# Designing a nanobody against a putative acetyltransferase

The target is a putative acetyltransferase from Lactobacillales.

Target sequence: MILTIETLSVQPNQALQTYLSNVDRLEGGFSNPADKSDLLNEHAFIAWLQRMDNHAHGIDLPAGFVNQTLYFFKNDDRYVGIGKLRHRLTPALYVDGGHIAYGGVPHELRGHGIGTDMLHLLLIEAQQLGIQTPRATTTLNNFASQHILQANGFTQVGKNKKHLIFELQKKQQ

Starting nanobody, numbered sequentially along its chain: QVQLQESGGGLVQAGGSLRLSCAASGNSISGLAMGWYRQAPGKEREFVAAILRTGSTRYADSVKGRFTISRDNAKNTVYLQMNSLKPEDTAVYYCASISLVYWGQGTQVTVSS

Predicted starting complex, target first:
């Protein structure tokens, strides 16, 4: 299964709107960034896209937020995943949240390596943003995500009541 | 453990082509996402291209349409076909896993105007 990654575009996109309406709101430490009201109609959806584009550029950030970019993953013309990169971390985000979050894989597509491929694509995007030691968080009981992170060079660097915190170690050259 | 060795670099005129190879030894790379990175003198290393275990590919905007990454899992090798080369492509090119755990020694590519 071949995956492509795309950033958001502020224009009508019924396929993406439908995907977001059907994805689980909470999945292994990843929350669907669109609420029901954001997905109510095309006008609301375009307003949401504009807000997400603003957040990628540091405009109108809610308190505690940093610049962050949403990415959408496709197999052919089907949306099969969503990812997020925070461009930098506050002290709070350093110990909870991290740079990388991803999820939203349809249940029937799980077990096909999509999570691993999304992580790799997000690592490439993180590298292009200059993130040297990306952090990721996952819930304590998401053993699949924990395994994927560890198999891809992440080391657990922290734990809180809800999450494990992983960091990709910088390779000295 | 995986050892990576790049080859195929050299001197070429602008507009020319080169094909880089990255031979892996010690273990199979078929399950790894692999990439090419480059570093010009006095500049930071930058991402060039990546190929995932599934064959999905990604390219930096500066090389899109000119470079093609591929892999041959039977030969445990990754390739970078570089066409329409420009002087700004001059750099040491490194093969690496996307997690940067495995990293090659690099091969010099010099594009003369």
């Amino acid at each position: 299964m071949i995956l492509t990654i795309e950033t958001l575009s502020v224009q009508p996109n019924q396929a993406l709107q439908t995907y977001l309406s059907n994805v689980d709101r909470l999945e292994g430490g990843f929350s669907n960034p669109a609420d029901k009201s954001d997905l109510l109609n095309e006008h609301a959806f375009i307003a949401w896209l504009q807000r997400m584009d603003n957040h990628a550029h540091g405009i109108d950030l809610p308190a505690g937020f940093v610049n962050q970019t949403l990415y959408f993953f496709k197999n052919d013309d089907r949306y099969v995943g969503i990812g997020k990169l925070r461009h930098r971390l506050t002290p709070a985000l350093y110990v909870d949240g991290g740079h990388i979050a991803y999820g939203g894989v349809p249940h029937e597509l799980r077990g096909h390596g999509i999570g691993t491929d999304m992580l790799h694509l997000l690592l490439i995007e993180a590298q292009q943003l200059g993130i040297q030691t990306p952090r990721a968080t996952t819930t304590l009981n998401n053993f699949a995500s924990q395994h994927i992170l560890q198999a891809n060079g992440f080391t657990q660097v922290g734990k809180n009541k809800k999450h494990l915190i992983f960091e990709l170690q910088k390779k000295q050259q | 453990q995986v050892q990576l060795q790049e080859s195929g670099g050299g001197l070429v005129q602008a507009g020319g082509s080169l094909r880089l190879s990255c031979a892996a030894s010690g273990n199979s790379i078929s399950g790894l996402a692999m990439g090419w990175y480059r570093q010009a003198p006095g500049k930071e290393r930058e991402f060039v291209a990546a190929i995932l275990r599934t064959g999905s590919t990604r390219y930096a905007d500066s090389v899109k349409g000119r470079f093609t990454i591929s892999r041959d899992n039977a030969k445990n090798t990754v390739y970078l076909q570089m066409n329409s080369l420009k002087p700004e492509d001059t750099a040491v090119y490194y093969c690496a896993s996307i997690s940067l755990v495995y990293w090659g020694q690099g091969t010099q590519v010099t594009v003369s105007s």

All structures and outcomes described here are computed predictions, plausible but untested by experiment.

## CDR2 and CDR3 along the target's surface

The binder's A50, at the base of CDR2, rests against I124 in a target helix. What does the substitution A50E do?

Prediction: The design ranks far lower than the starting nanobody, which remains the parent, the best design so far and the basis for the next. The variant cannot be placed on the target with confidence. Glutamate probably brings too much bulk and an unpaired charge up against the nonpolar I124.

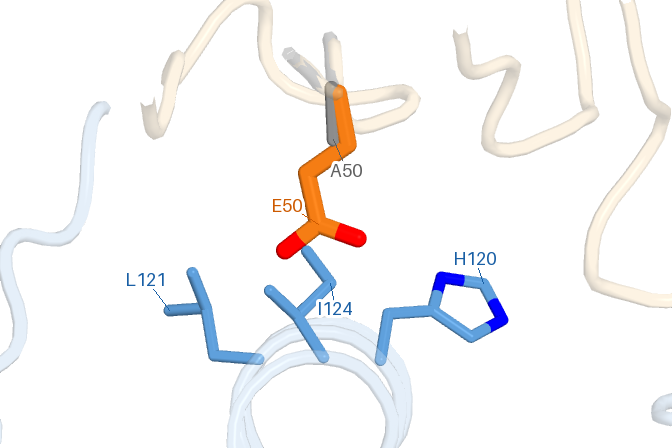
A50E is overlaid on the parent's pose near target H120, L121 and I124, with the old side chain gray, the new one orange and target residues blue. These views use one predicted model apiece and draw its polar contacts as dashes; some don't hold up in repeat predictions, and the text doesn't count them.

T54, in the binder's CDR2, only grazes target M1, I2 and D117. How does T54S compare with the parent?

Prediction: It ranks far higher and becomes the parent. S54 forms a hydrogen bond to target D117, perhaps because a hydroxyl without threonine's neighboring methyl can turn more freely toward the carboxylate. Binder L100 also settles against target Q127. The gain comes even though binder R53 gives up its salt bridge to D117, and binder A50 and I98 lose contact with target I124 and L123, respectively.

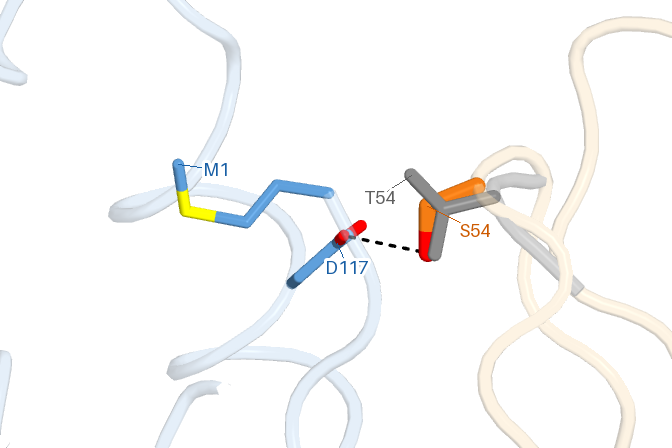
T54S is shown with target M1 and D117.

In CDR3, the binder's S99 makes only glancing contact with target N152 and L168. What follows from S99Q?

Prediction: This design ranks higher, and S99Q is carried forward alongside T54S. Q99 now lies against L168, on a target strand. The likely benefit is reach: glutamine is polar at its tip, but its methylene groups can cover a nonpolar surface that serine is too short to use.

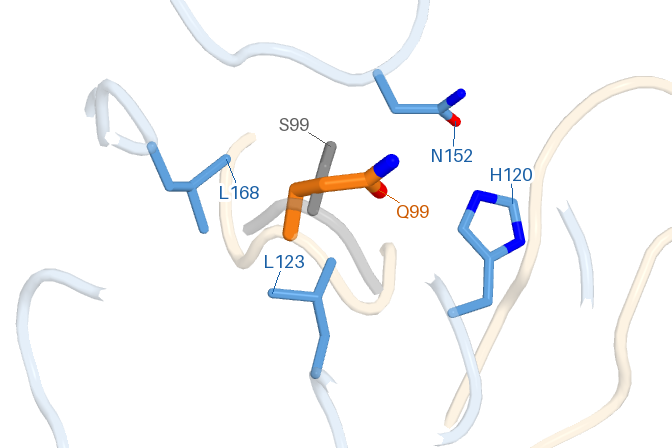
S99Q appears among target H120, L123, N152 and L168.

The binder's L52, in CDR2, nestles against the target's helical D117, H120 and L121, while its L100, in CDR3, leans on target Q127. How does L52F/L100M fare?

Prediction: The pair ranks far lower and is dropped. No reliable arrangement of the complex emerges. A rigid phenyl ring may fit poorly where leucine sits, but methionine could also contribute, and this design cannot separate the two.

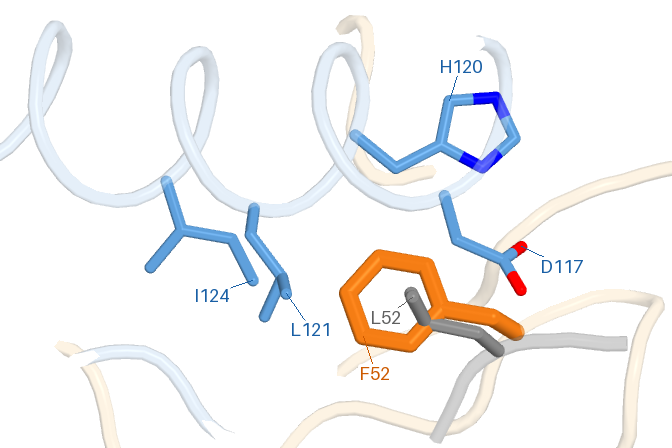
L52F is drawn beside target D117, H120, L121 and I124.

V101 in the binder's CDR3 brushes K171 and Q173 at the target's C-terminus. What is the effect of V101L?

Prediction: The ranking is about the same, so the parent keeps valine. L101 only skims target Q169 and K171, and binder I98 regains contact with target L123. Position 101 seems to lie at the rim, where a larger nonpolar side chain finds little to bury among polar neighbors.

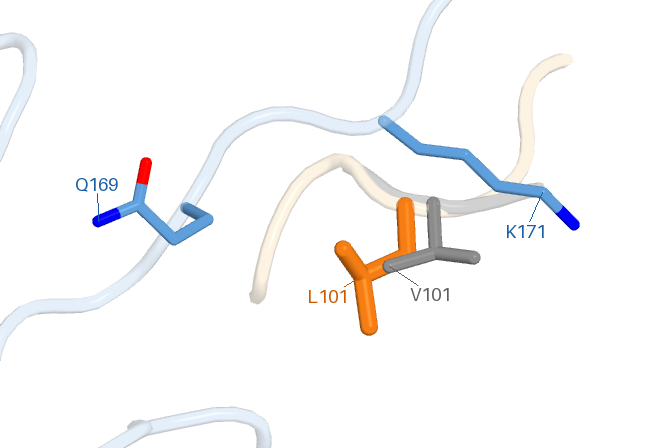
V101L is shown with target Q169 and K171.

Binder L52 contacts target D117, H120 and L121, and binder S54 hydrogen-bonds to that same aspartate. What happens with L52H/S54R?

Prediction: Together they rank far lower, and neither is kept. The binder's placement becomes uncertain. Arginine might in principle pair with D117, but it needs much more room than serine, while histidine puts a polar ring where leucine meets L121. Either change, or both, could be responsible.

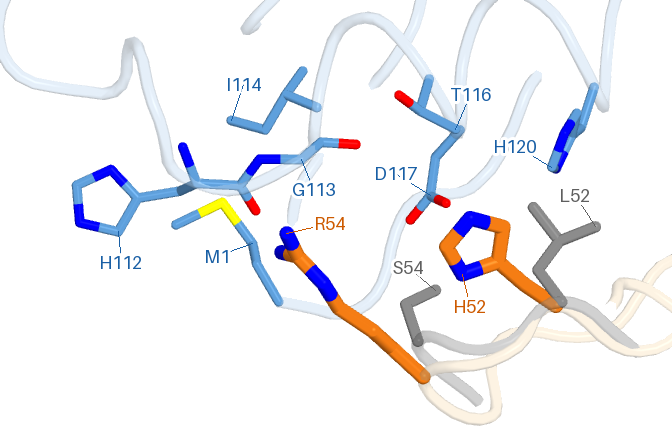
L52H/S54R is overlaid on the parent's pose near target residues including M1, T116, D117 and H120.

L52G removes the binder side chain that lies across target D117, H120 and L121. Where does this design rank?

Prediction: Far lower than the parent, which stays unchanged. The model finds no dependable pose. Glycine presumably leaves the helix surface uncovered, and its flexible backbone may also loosen CDR2.

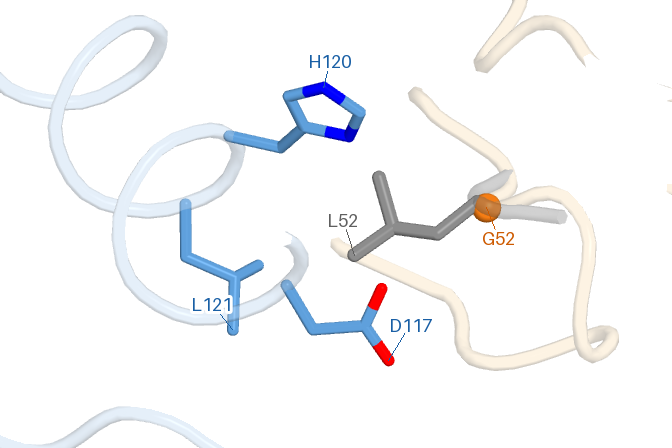
L52G is placed on the parent's pose beside target D117, H120 and L121.

## CDR1 and the turn of CDR2

The binder's G31, in CDR1, has no consistent contact with the target. What does G31N change?

Prediction: The design ranks about level with the parent and is not adopted. N31 likewise finds no lasting partner, which probably explains why it is tolerated. Elsewhere, binder Q99 gains a hydrogen bond to the backbone of target N152, without a clear benefit.

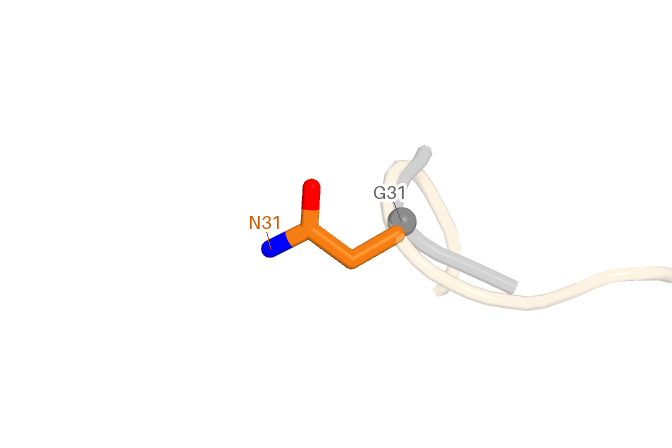
G31N is shown with no target residue near enough to draw.

In the current parent, R53 of the binder's CDR2 only just reaches target G113. How does R53I fare?

Prediction: It ranks far lower, so arginine stays. I53 makes only faint contact with target D117 and H120, and the contacts do not explain so large a drop. Arginine may offer a favorable charge near D117 even without a salt bridge, or the branched isoleucine may strain the turn.

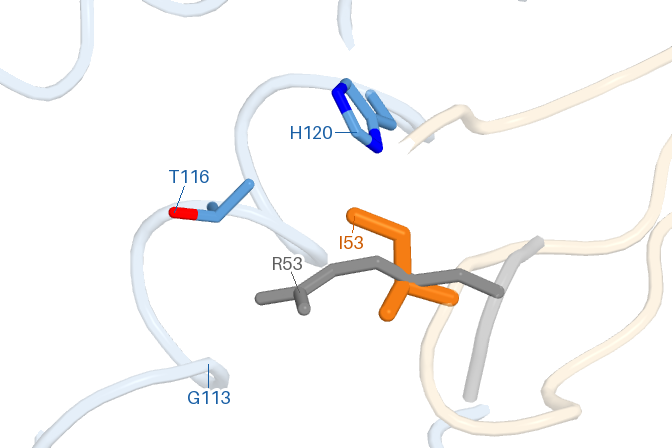
R53I appears with target G113, T116 and H120.

The binder's S56, in CDR2, hydrogen-bonds to the backbone of target L3, and its V101, in CDR3, lightly touches target K171 and Q173. What comes of S56T/V101S?

Prediction: The combination ranks higher, and both substitutions join T54S and S99Q in the parent. T56 keeps the backbone hydrogen bond and adds packing against target L3 and L121, while S101 has no persistent target contact. Threonine's extra methyl plausibly suits the two leucines, although neither substitution is tested alone and the gain belongs to the pair.

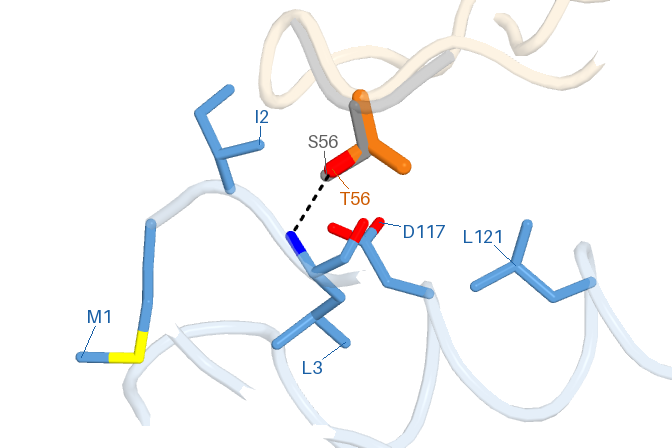
S56T is drawn with target M1, I2, L3, D117 and L121.

## The helix face from D117 to Q128

With T56 now nearby, binder L52 still sits against target D117, H120 and L121. What does L52R do?

Prediction: The design ranks far lower and is set aside. It yields no trustworthy model of the complex. Although the acidic D117 is close, a long, charged side chain probably cannot reproduce leucine's compact fit against H120 and L121.

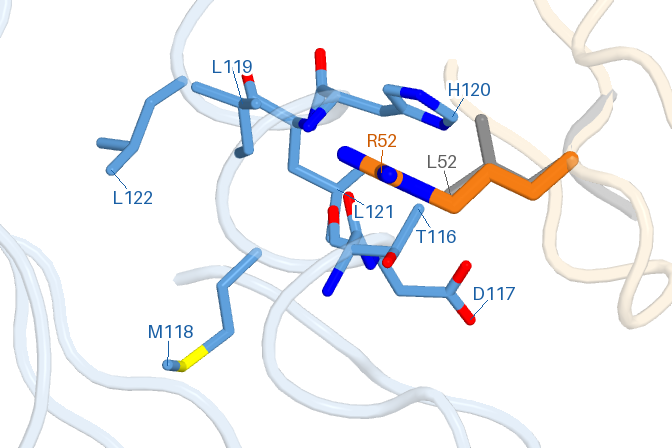
L52R is overlaid on the parent's pose along target residues T116 to L122.

The binder's R58, at the end of CDR2, lies along target I124 and forms a salt bridge with target E125. How does R58K compare?

Prediction: The ranking hardly moves, and the parent retains arginine. K58 preserves both interactions and also reaches target I5. Either residue appears to supply what this site uses, a hydrocarbon stem for I124 and a positive tip for E125.

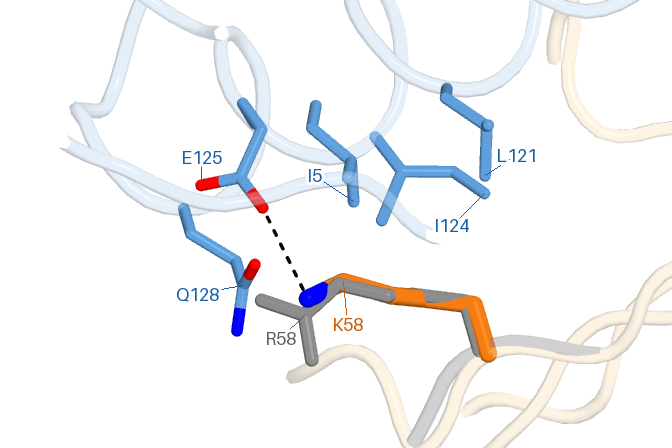
R58K is shown among target I5, L121, I124, E125 and Q128.

L52S puts a small hydroxyl-bearing residue where the binder's leucine meets target D117, H120 and L121. What is the result?

Prediction: Serine ranks far lower, and leucine is kept. The binder has no well-defined position on the target. Any hydrogen bond that serine might offer D117 seems a poor exchange for leucine's nonpolar surface.

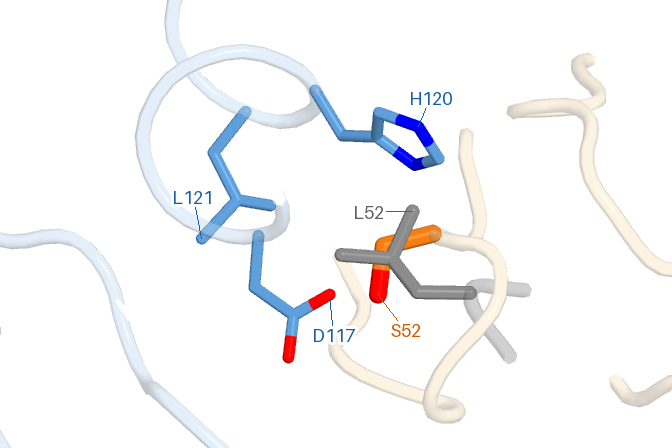
L52S appears beside target D117, H120 and L121.

A33, in the binder's CDR1, rests on target H120. What follows from A33L?

Prediction: This design ranks far lower, leaving the parent as it is. L33 touches both H120 and I124 of the target, but CDR3 loses ground. The backbone of binder I98 no longer hydrogen-bonds to target Q127, and binder Q99 loses both its packing against target L168 and the hydrogen bond it makes to target N152 in this parent. The larger side chain probably acts as a wedge, gaining local contact while displacing the neighboring loop.

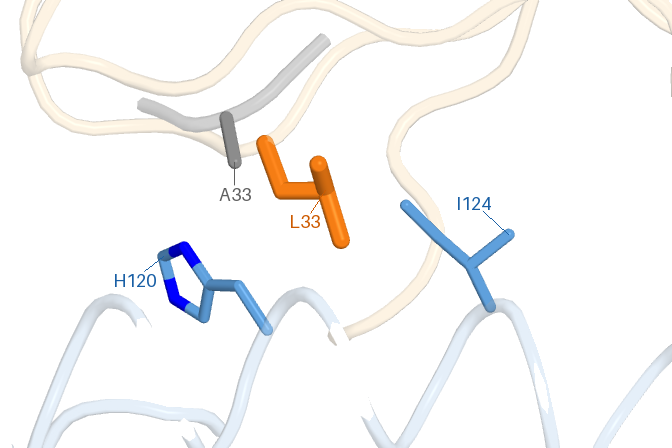
A33L is drawn with target H120 and I124.

L52N replaces the binder leucine facing target D117, H120 and L121 with an amide of similar size. How does it rank?

Prediction: It ranks far lower and is not carried forward. The complex cannot be modelled with confidence. Similar size is apparently not enough, since a flat, polar amide is costly to take out of water and offers little to L121.

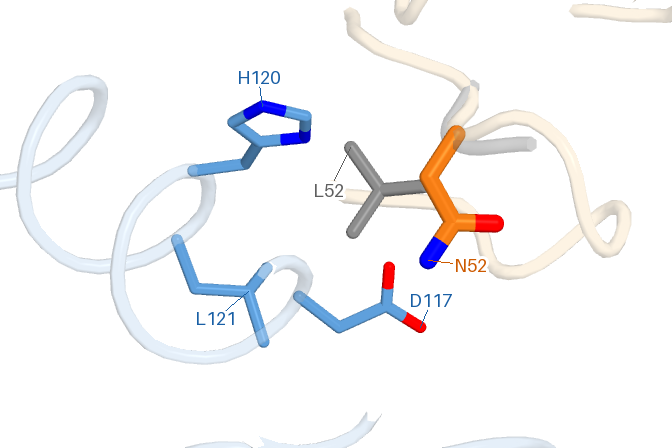
L52N is placed on the parent's pose near target D117, H120 and L121.

## The binder loops on either side of target H120

The binder's I98, in CDR3, presses its side chain against target H120 and hydrogen-bonds through its backbone to target Q127. What does I98N do?

Prediction: The design ranks far lower, so isoleucine remains. The binder shifts on the target, leaving N98 in only slight contact with target H120, L123, N152 and G153. Binder Q99 also loses its hold on target N152 and L168. Isoleucine likely seats CDR3 so that its neighbor can reach those partners.

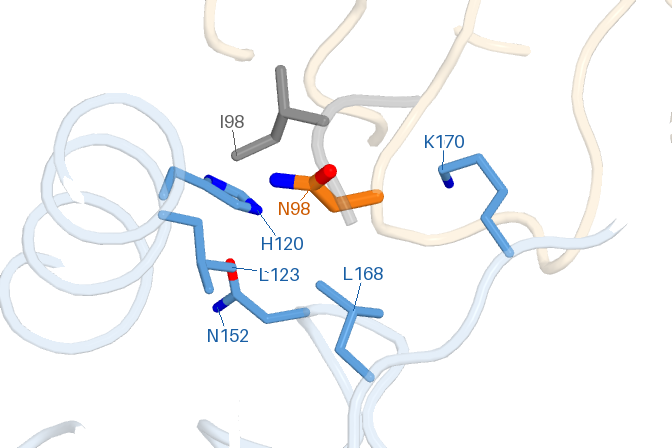
I98N is shown with the parent laid onto the new pose, near target H120, L123, N152, L168 and K170.

L52G is now made in the parent carrying S56T/V101S, where binder L52 still covers target D117, H120 and L121. How does it fare in this background?

Prediction: Once again it ranks far lower and is discarded. No convincing pose is found, which suggests that the contact between binder T56 and target L121 cannot stand in for the leucine.

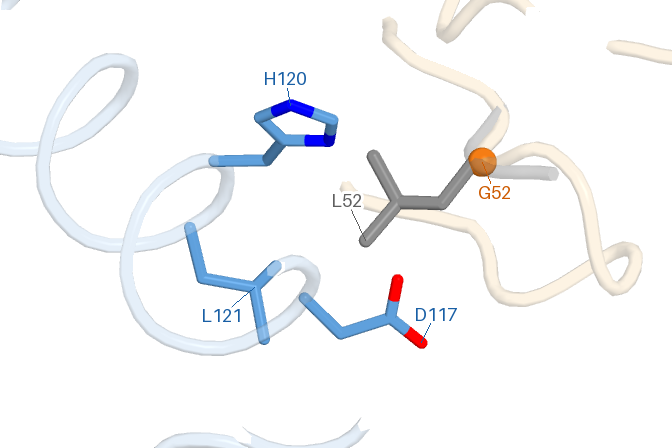
L52G is overlaid on the parent's pose with target D117, H120 and L121.

Binder I98 contacts target H120 and hydrogen-bonds through its backbone to target Q127, while binder Q99 hydrogen-bonds to target N152 and lies against target L168. What happens with I98L/Q99M?

Prediction: The pair ranks far lower, and the parent stands. L98 meets target I124 and M99 meets target H120 and L123, but the hydrogen bonds and the L168 contact are gone. Nonpolar packing against the helix apparently fails to replace them, though the loss cannot be assigned to either substitution alone.

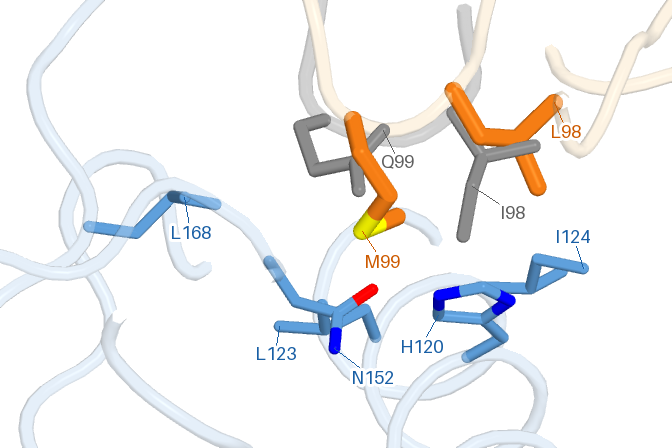
I98L/Q99M appears among target H120, L123, I124, N152 and L168.

## The interface as a whole

The best design carries T54S/S56T/S99Q/V101S. It ranks far higher than the starting nanobody, and its interface is predicted with confidence.

Final sequence: QVQLQESGGGLVQAGGSLRLSCAASGNSISGLAMGWYRQAPGKEREFVAAILRSGTTRYADSVKGRFTISRDNAKNTVYLQMNSLKPEDTAVYYCASIQLSYWGQGTQVTVSS

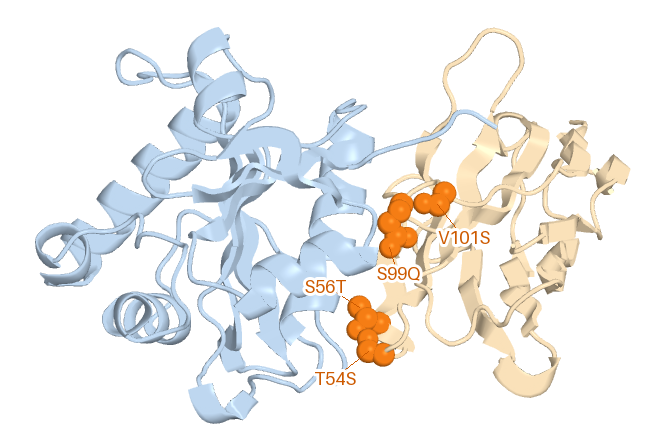
The whole final complex is shown with the target pale blue, the binder pale orange and the side chains that differ from the start as orange spheres.

The predictions favor a binder that covers the target's helix from D117 to Q128 with closely fitted nonpolar side chains. On the binder, that means leucine at 52 against target D117, H120 and L121, with a small alanine at 33 and isoleucine at 98 against target H120. The framework aromatics, which are never varied, also take part: binder F47 covers target I124 and Q128, and binder Y37 hydrogen-bonds to target Q127, as does the backbone of I98.

Around this core, the favored binder residues are polar and matched in length to their partners. Serine at 54 offers a hydroxyl to target D117, arginine or lysine at 58 pairs with target E125, and glutamine at 99 reaches target N152 and L168. Threonine at 56, favored together with serine at 101, bonds to the backbone of target L3 and touches target L121. Arginine at 53 is preferred to isoleucine despite its sparse contacts, while positions 31 and 101 tolerate the changes tried.

The predictions argue against removing the side chain at binder position 52 or making it polar or charged, and aromatic rings there, tried only in paired substitutions, earn no support. They also disfavor glutamate at 50, leucine's bulk at 33, and CDR3 changes that give up the hydrogen bonds to target Q127 and N152, even when new nonpolar contacts appear in exchange.